The target was F-type ATPase subunit delta from the Microgenomates group.

Target sequence: MDILSTILTNTYTIQDLRRRVRLLKSHLENIYFGHHREELSPEDSSWISSLSDSFVSEFNKDNIHALFNSLEDQIKKLNPLVIYLAFEPGQEQIEQIGFWVKKNLTQPKVFEIKIDPALLGGAALVNGGVYKDYSLRSKIGEQGETILAEFKKYIR

Starting minibinder sequence: DIDRLIYAIQQLNTRIVIAALELFDAYENGGGGSEETEEELEKELEELFEEQFELMMELYEAAN

Here is the predicted structure of the unmutated complex.
Amino acid sequence: MDILSTILTNTYTIQDLRRRVRLLKSHLENIYFGHHREELSPEDSSWISSLSDSFVSEFNKDNIHALFNSLEDQIKKLNPLVIYLAFEPGQEQIEQIGFWVKKNLTQPKVFEIKIDPALLGGAALVNGGVYKDYSLRSKIGEQGETILAEFKKYIR
Amino acid sequence: DIDRLIYAIQQLNTRIVIAALELFDAYENGGGGSEETEEELEKELEELFEEQFELMMELYEAAN
């Protein structure tokens, strides 16, 4: 069983991926060694509870550190799609974007959300050093007179 | 009414992000789509921007 691929099934952002990997490690260390773990958010607790017994059985006292070291190395090699948004997306929006990405793109496997209110709306995208601005800011700048004319139809 | 407008703006922004991703994929990788498909996506994106702007103006009026 590929551990990274299993975690990625319902994990869409690189920050969630890193958090969930650390969370899983802490959870298993509590089970195997009695280490104290931090209080979980409802969302993180739900994710931990969703893991199958067969997935959890891949880990044991003897292999846990080797497996997480390998997993962390794999994560360092990921190249996230960077998505700039004007305002924080809700979890529903992240999932809709994530489902589309996983279905339609061969890479990247995860994305990173960054907030830039100057975009006003829409998105700016960065992948592999290529930047494209698909935001409301970009369209206003490119179509100034046309957008102002349309705007004036709705403002008196 | 404000809650409805906020939700509508959020949902519209998701549609815009997905349309932007489709265009970006076509630009980066040849997307497998025709130039007709890219033109349709660009038109859709412009229509979505106009709708988003209208909703933002409506939200401003509702809040003031």

All structures and binding effects described here were computed, and none was measured.

## Round 1: F24T

The F24T variant showed far poorer predicted binding than the starting design. Phe24, on the binder's first helix, had spread its ring across the target's Leu125, Asn127, Val130, Lys132 and Tyr134. Threonine kept only Lys132 and Tyr134, forming a hydrogen bond to the latter. That bond was probably poor compensation for uncovering so much surface, and phenylalanine stayed.

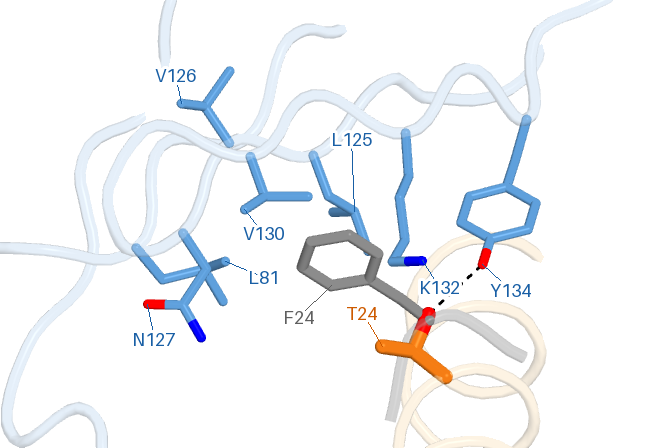
F24T beside target Leu125, Asn127, Val130, Lys132 and Tyr134, with the old side chain gray, the new one orange and target residues blue. Here and below, any dashes link polar atoms that lie close in one sampled model; the description keeps to bonds found in a majority of the models.

## Round 2: V17A

With V17A, the modelled association with the target deteriorated sharply. Alanine at this first-helix position still touched the target's Ile97, as valine had, but binder Tyr7 and Asn13 lost their hydrogen bonds to target Glu92 and Gly122. Removing two methyl groups may have left a hydrophobic space underfilled and let the helix shift. Valine was retained.

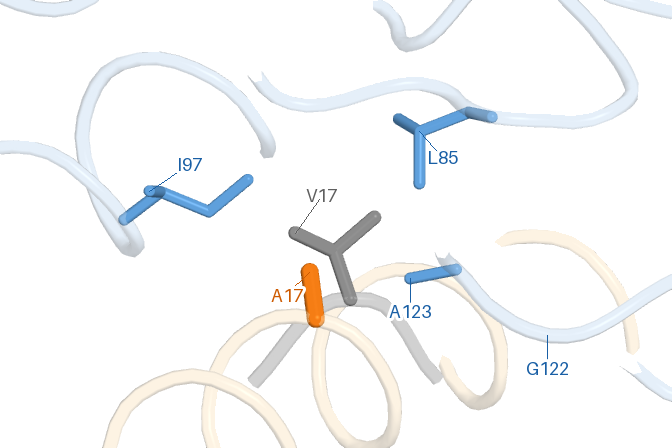
V17A among target Leu85, Ile97, Gly122 and Ala123.

## Round 3: E46F

The thing to know about E46F was that it weakened the predicted interaction. Glu46, on the binder's second helix, had only grazed the target's Lys139 and Gln143, and phenylalanine found no lasting partner. Losing a negative charge near the lysine may have mattered, although such faint contacts explained little. The replacement was dropped.

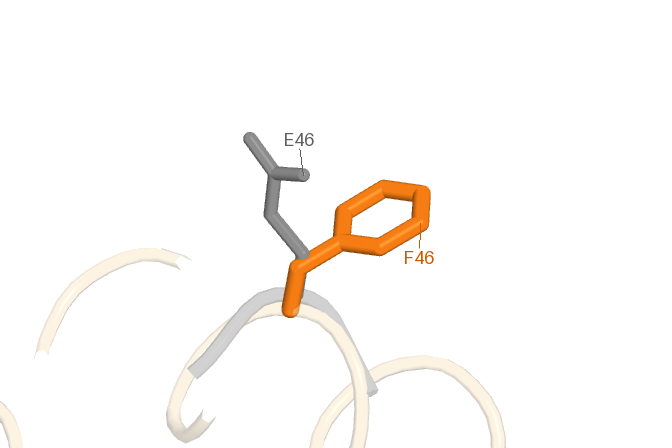
E46F, with the old binder laid onto the new pose and no target residue near enough to draw.

## Round 4: A20G+M56Q

Carrying A20G+M56Q, the modelled complex appeared more stable than the starting one. On the first helix, Ala20 had rested against the target's Tyr134, whereas glycine only brushed Tyr134 and Leu125. On the second, Met56 had lain loosely near target Leu120 and Leu136, and glutamine made a hydrogen bond to the Leu120 backbone.

The amide may have supplied an anchor, and glycine may have allowed a closer fit, but neither was tested alone. Both were carried forward in the best design so far.

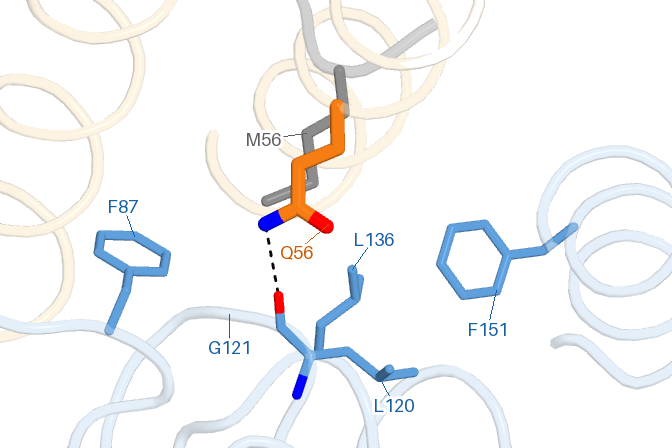
M56Q near target Phe87, Leu120, Gly121, Leu136 and Phe151.

## Round 5: Q10E+F49E

The Q10E+F49E variant was predicted to bind more poorly than the best design so far. Binder Gln10 had touched the target's Gln93 and hydrogen-bonded to the Glu88 backbone, while glutamate made only glancing contact with Phe87 and Gln93.

On the second helix, Phe49 had covered target Tyr134, Ser135, Leu136 and Lys139. Glutamate formed a salt bridge with Lys139 and still reached Leu136, but let go of the others. The charge pair apparently could not offset the combined losses, and neither replacement was kept.

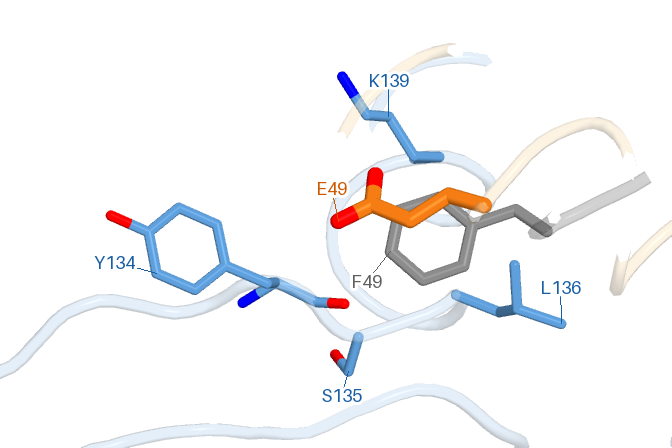
F49E beside target Tyr134, Ser135, Leu136 and Lys139.

## Round 6: Y7W+L21Q

With Y7W+L21Q, the predicted association deteriorated severely. Binder Tyr7 had leaned on the target's Glu92 and hydrogen-bonded to it, while Leu21 had nestled among target Leu81, Trp100 and Leu125. The variant could not be placed reliably on the target, so its contacts were unknown. A polar amide in that hydrophobic cluster was a plausible cause, though the bulky tryptophan could also have contributed. The pair was discarded.

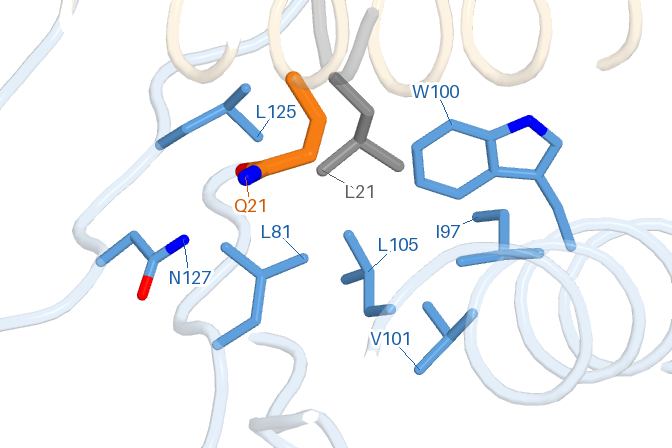
L21Q among target Leu81, Ile97, Trp100, Val101, Leu105 and Leu125.

## Round 7: Y27E+Y60A

Y27E+Y60A weakened the computed interaction. Late in the binder's first helix, Tyr27 had lain against the target's Lys132, and glutamate turned this contact into a salt bridge. Near the end of the second helix, Tyr60 had touched target Ile155 and hydrogen-bonded to the Arg156 backbone, and alanine did neither. Exposed salt bridges often yield little because water competes for both charges, so this one may not have repaid the loss of the rings. Both tyrosines stayed.

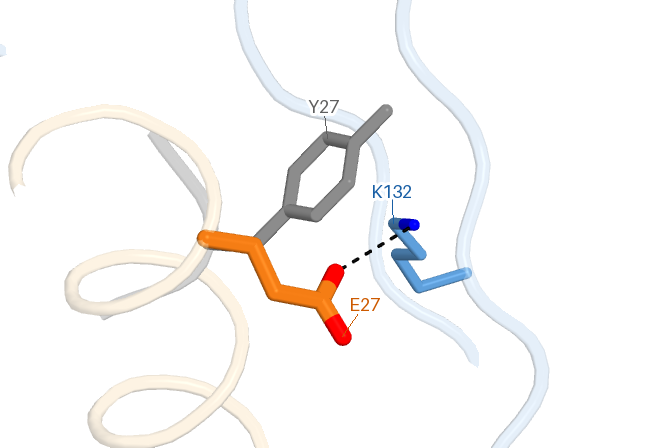
Y27E next to target Lys132.

## Round 8: Y7K+N13S

Carrying Y7K+N13S, the modelled complex appeared less stable than with the best design so far. Binder Lys7 did not engage the target's Glu92 as tyrosine had, despite its complementary charge. Further along the helix, Asn13 had contacted target Phe87 and Gly122 and hydrogen-bonded to the Gly122 backbone. Serine kept only Phe87, presumably being too short to span the gap. Either loss could have been responsible, and both replacements were dropped.

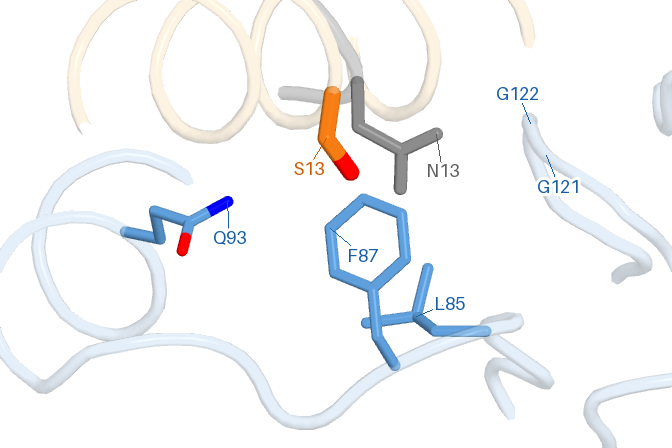
N13S near target Leu85, Phe87, Gln93, Gly121 and Gly122.

## Round 9: Y7L+L45Q

The Y7L+L45Q variant showed poorer predicted binding. Binder Leu7, lacking tyrosine's hydroxyl, lost hold of the target's Glu92. On the second helix, Leu45 had rested against target Tyr134, and glutamine hydrogen-bonded to that residue's backbone instead. Trading nonpolar contact for a polar bond may have been unfavorable, but its effect could not be separated from the change at position 7. Neither was adopted.

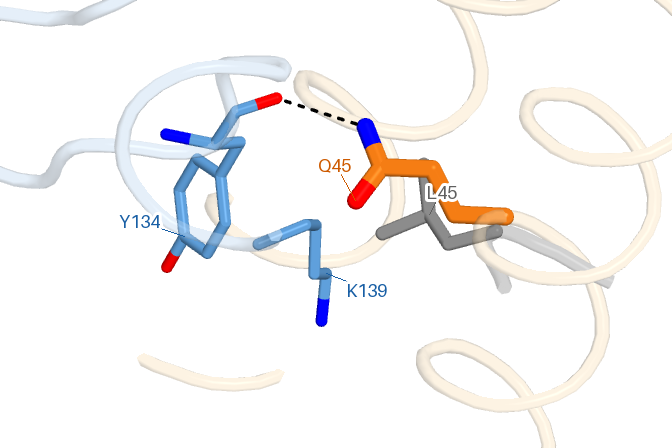
L45Q beside target Tyr134 and Lys139.

## Round 10: F49L

With F49L, the modelled association seemed to hold. Binder Leu49 preserved phenylalanine's contacts with the target's Tyr134, Ser135 and Leu136, though it no longer reached Lys139. This suggested that the site needed hydrophobic bulk more than an aromatic ring. With no clear gain, Phe49 remained.

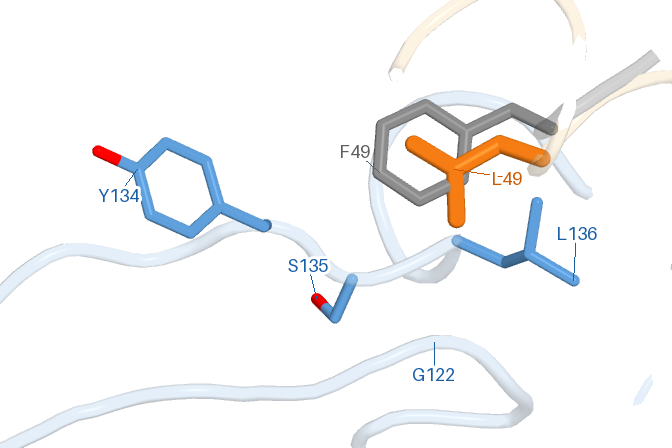
F49L near target Gly122, Tyr134, Ser135 and Leu136, with the old binder laid onto the new pose.

## Round 11: Y7M+F49Y

Y7M+F49Y left the predicted interaction essentially unchanged. Binder Met7 gave up the contact with the target's Glu92. Tyr49 covered the same target residues as phenylalanine and added a hydrogen bond to the Tyr134 backbone. Either the changes offset one another or both mattered little, so the Glu92 bond was evidently not indispensable. The pair was not carried forward.

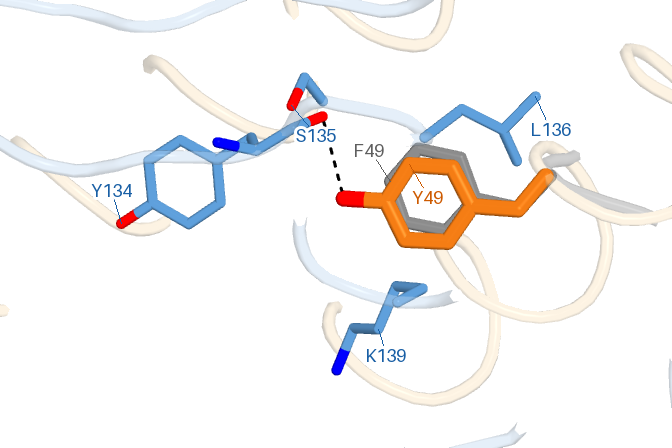
F49Y beside target Tyr134, Ser135, Leu136 and Lys139.

## Round 12: Y60E

Carrying Y60E, the complex was predicted to be less stable than with the best design so far. Binder Tyr60 had contacted the target's Ile155 and the Arg156 backbone, whereas glutamate merely skimmed Tyr154 and Ile155. As with alanine in round 7, the ring and its hydrogen bond were gone, this time with no second replacement involved. The target's C-terminal end therefore seemed to favor tyrosine, which stayed.

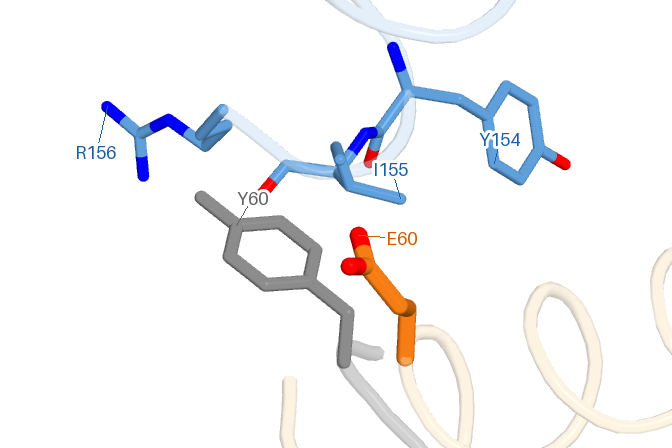
Y60E near target Tyr154, Ile155 and Arg156.

## Round 13: Q52L

The Q52L variant showed better predicted binding. Gln52, on the binder's second helix, had touched the target's Gly121 and hydrogen-bonded to the Gly122 backbone. Leucine gave up that bond, kept Gly121 and reached Leu136, which binder Phe53 stopped touching. Binder Phe24 also gained contact with target Leu81 and Val126.

A buried amide must shed its water to make a hydrogen bond, so a nonpolar side chain beside Leu136 was probably the better bargain. Q52L joined A20G+M56Q in the best design so far.

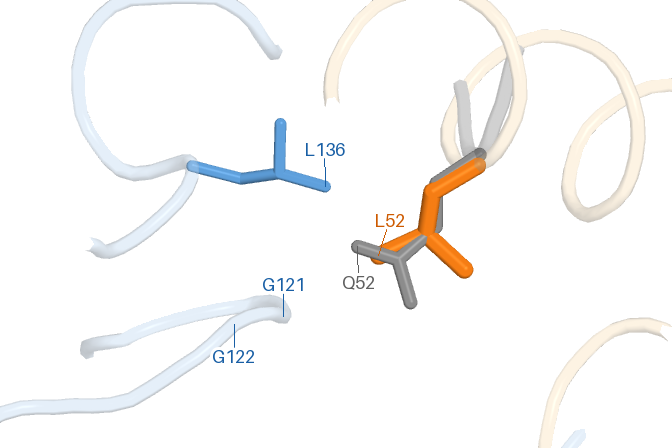
Q52L beside target Gly121, Gly122 and Leu136, with the old binder laid onto the new pose.

## Round 14: E50D

With E50D, the computed association stayed about the same. Glu50, on the binder's second helix, had no persistent partner on the target, while the shorter aspartate formed a salt bridge with Lys139. Binder Phe24 meanwhile lost touch with target Leu81. Once again a new charge pair brought no evident net benefit, and glutamate was retained.

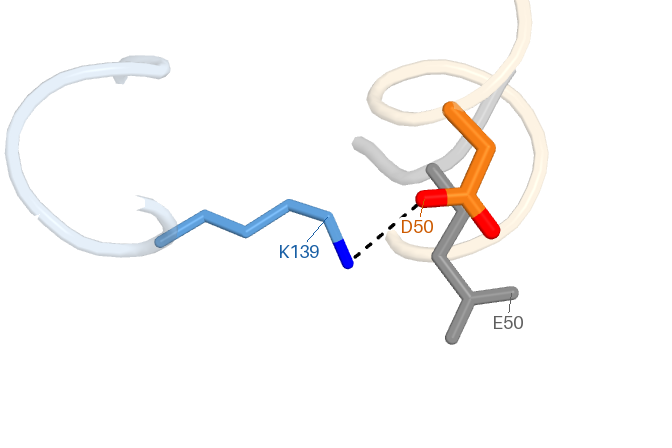
E50D next to target Lys139.

## Round 15: Q10R

The thing to know about Q10R was that it left the predicted interaction much as it was. Binder Arg10 lay against the target's Gln93, as glutamine had, and added a hydrogen bond to the Glu88 backbone. Both side chains can donate hydrogen bonds, unlike the glutamate of round 5, which may explain why they seemed interchangeable. Gln10 stayed.

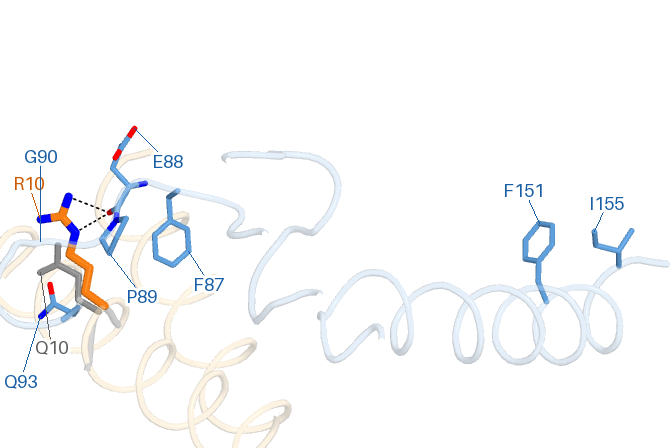
Q10R near target Phe87, Glu88, Pro89, Gly90 and Gln93.

## Round 16: L45K

Carrying L45K, the modelled complex appeared less stable than with the best design so far. Binder Lys45 still lay against the target's Tyr134, so that contact alone did not explain the decline, although binder Phe24 slipped away from target Leu81 and Val126. Together with the glutamine of round 9, this suggested a preference for a nonpolar side chain here. Leucine was kept.

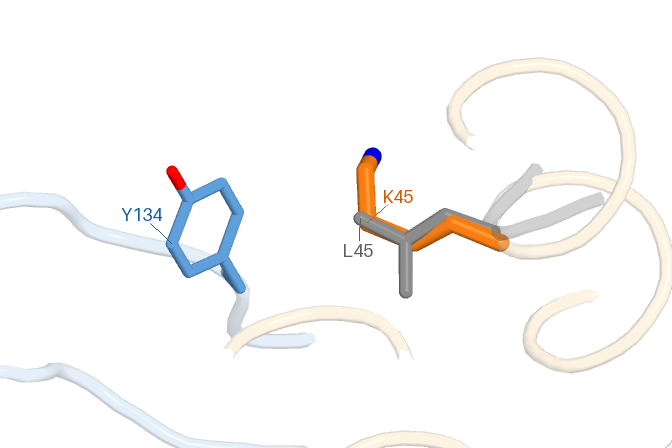
L45K beside target Tyr134.

## What the predictions favored

The best design overall came from round 13 and carried A20G+Q52L+M56Q. It was predicted to bind better than the starting design, with a confidently modelled interface.

Final sequence: DIDRLIYAIQQLNTRIVIAGLELFDAYENGGGGSEETEEELEKELEELFEELFELQMELYEAAN

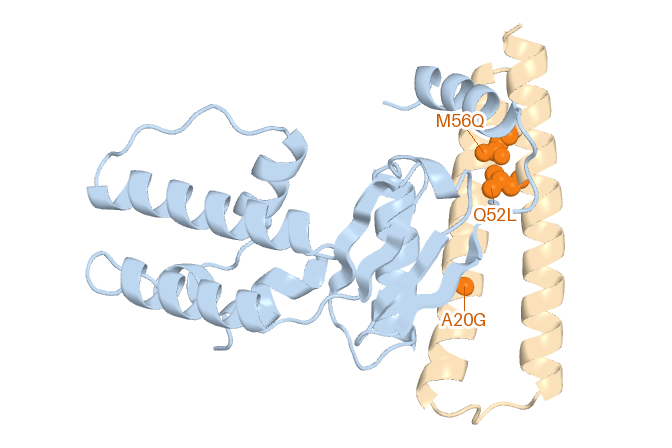
The final complex, with the target pale blue, the binder pale orange and the side chains that differ from the start shown as orange spheres.

On the binder's first helix, the predictions favored a well-filled hydrophobic face. Val17 met the target's Ile83 and Ile97, Leu21 sat among Leu81, Trp100 and Leu125, and Phe24 covered Leu125 and the strand residues around it. Shrinking position 17 or 24 was very costly, as was the pair that made position 21 polar.

On the second helix, they favored leucine at 45 against target Tyr134, a large hydrophobic or aromatic residue at 49, and leucine at 52 beside target Leu136. Tyrosine outperformed glutamate at 60, although its contacts were not evident in the final model.

The favored polar residues included Asn13 and Gln56, which reached the target backbone at Gly122 and Leu120. Evidence for each came only from paired replacements, with Gln56 arriving alongside Gly20. Position 10 accepted glutamine or arginine, and Tyr7 was replaceable in at least one combination.

The predictions argued against trading nonpolar coverage for charge, and against adding an aromatic ring at 46, where it found no partner. New salt bridges to the target's Lys132 or Lys139 never came with an improvement.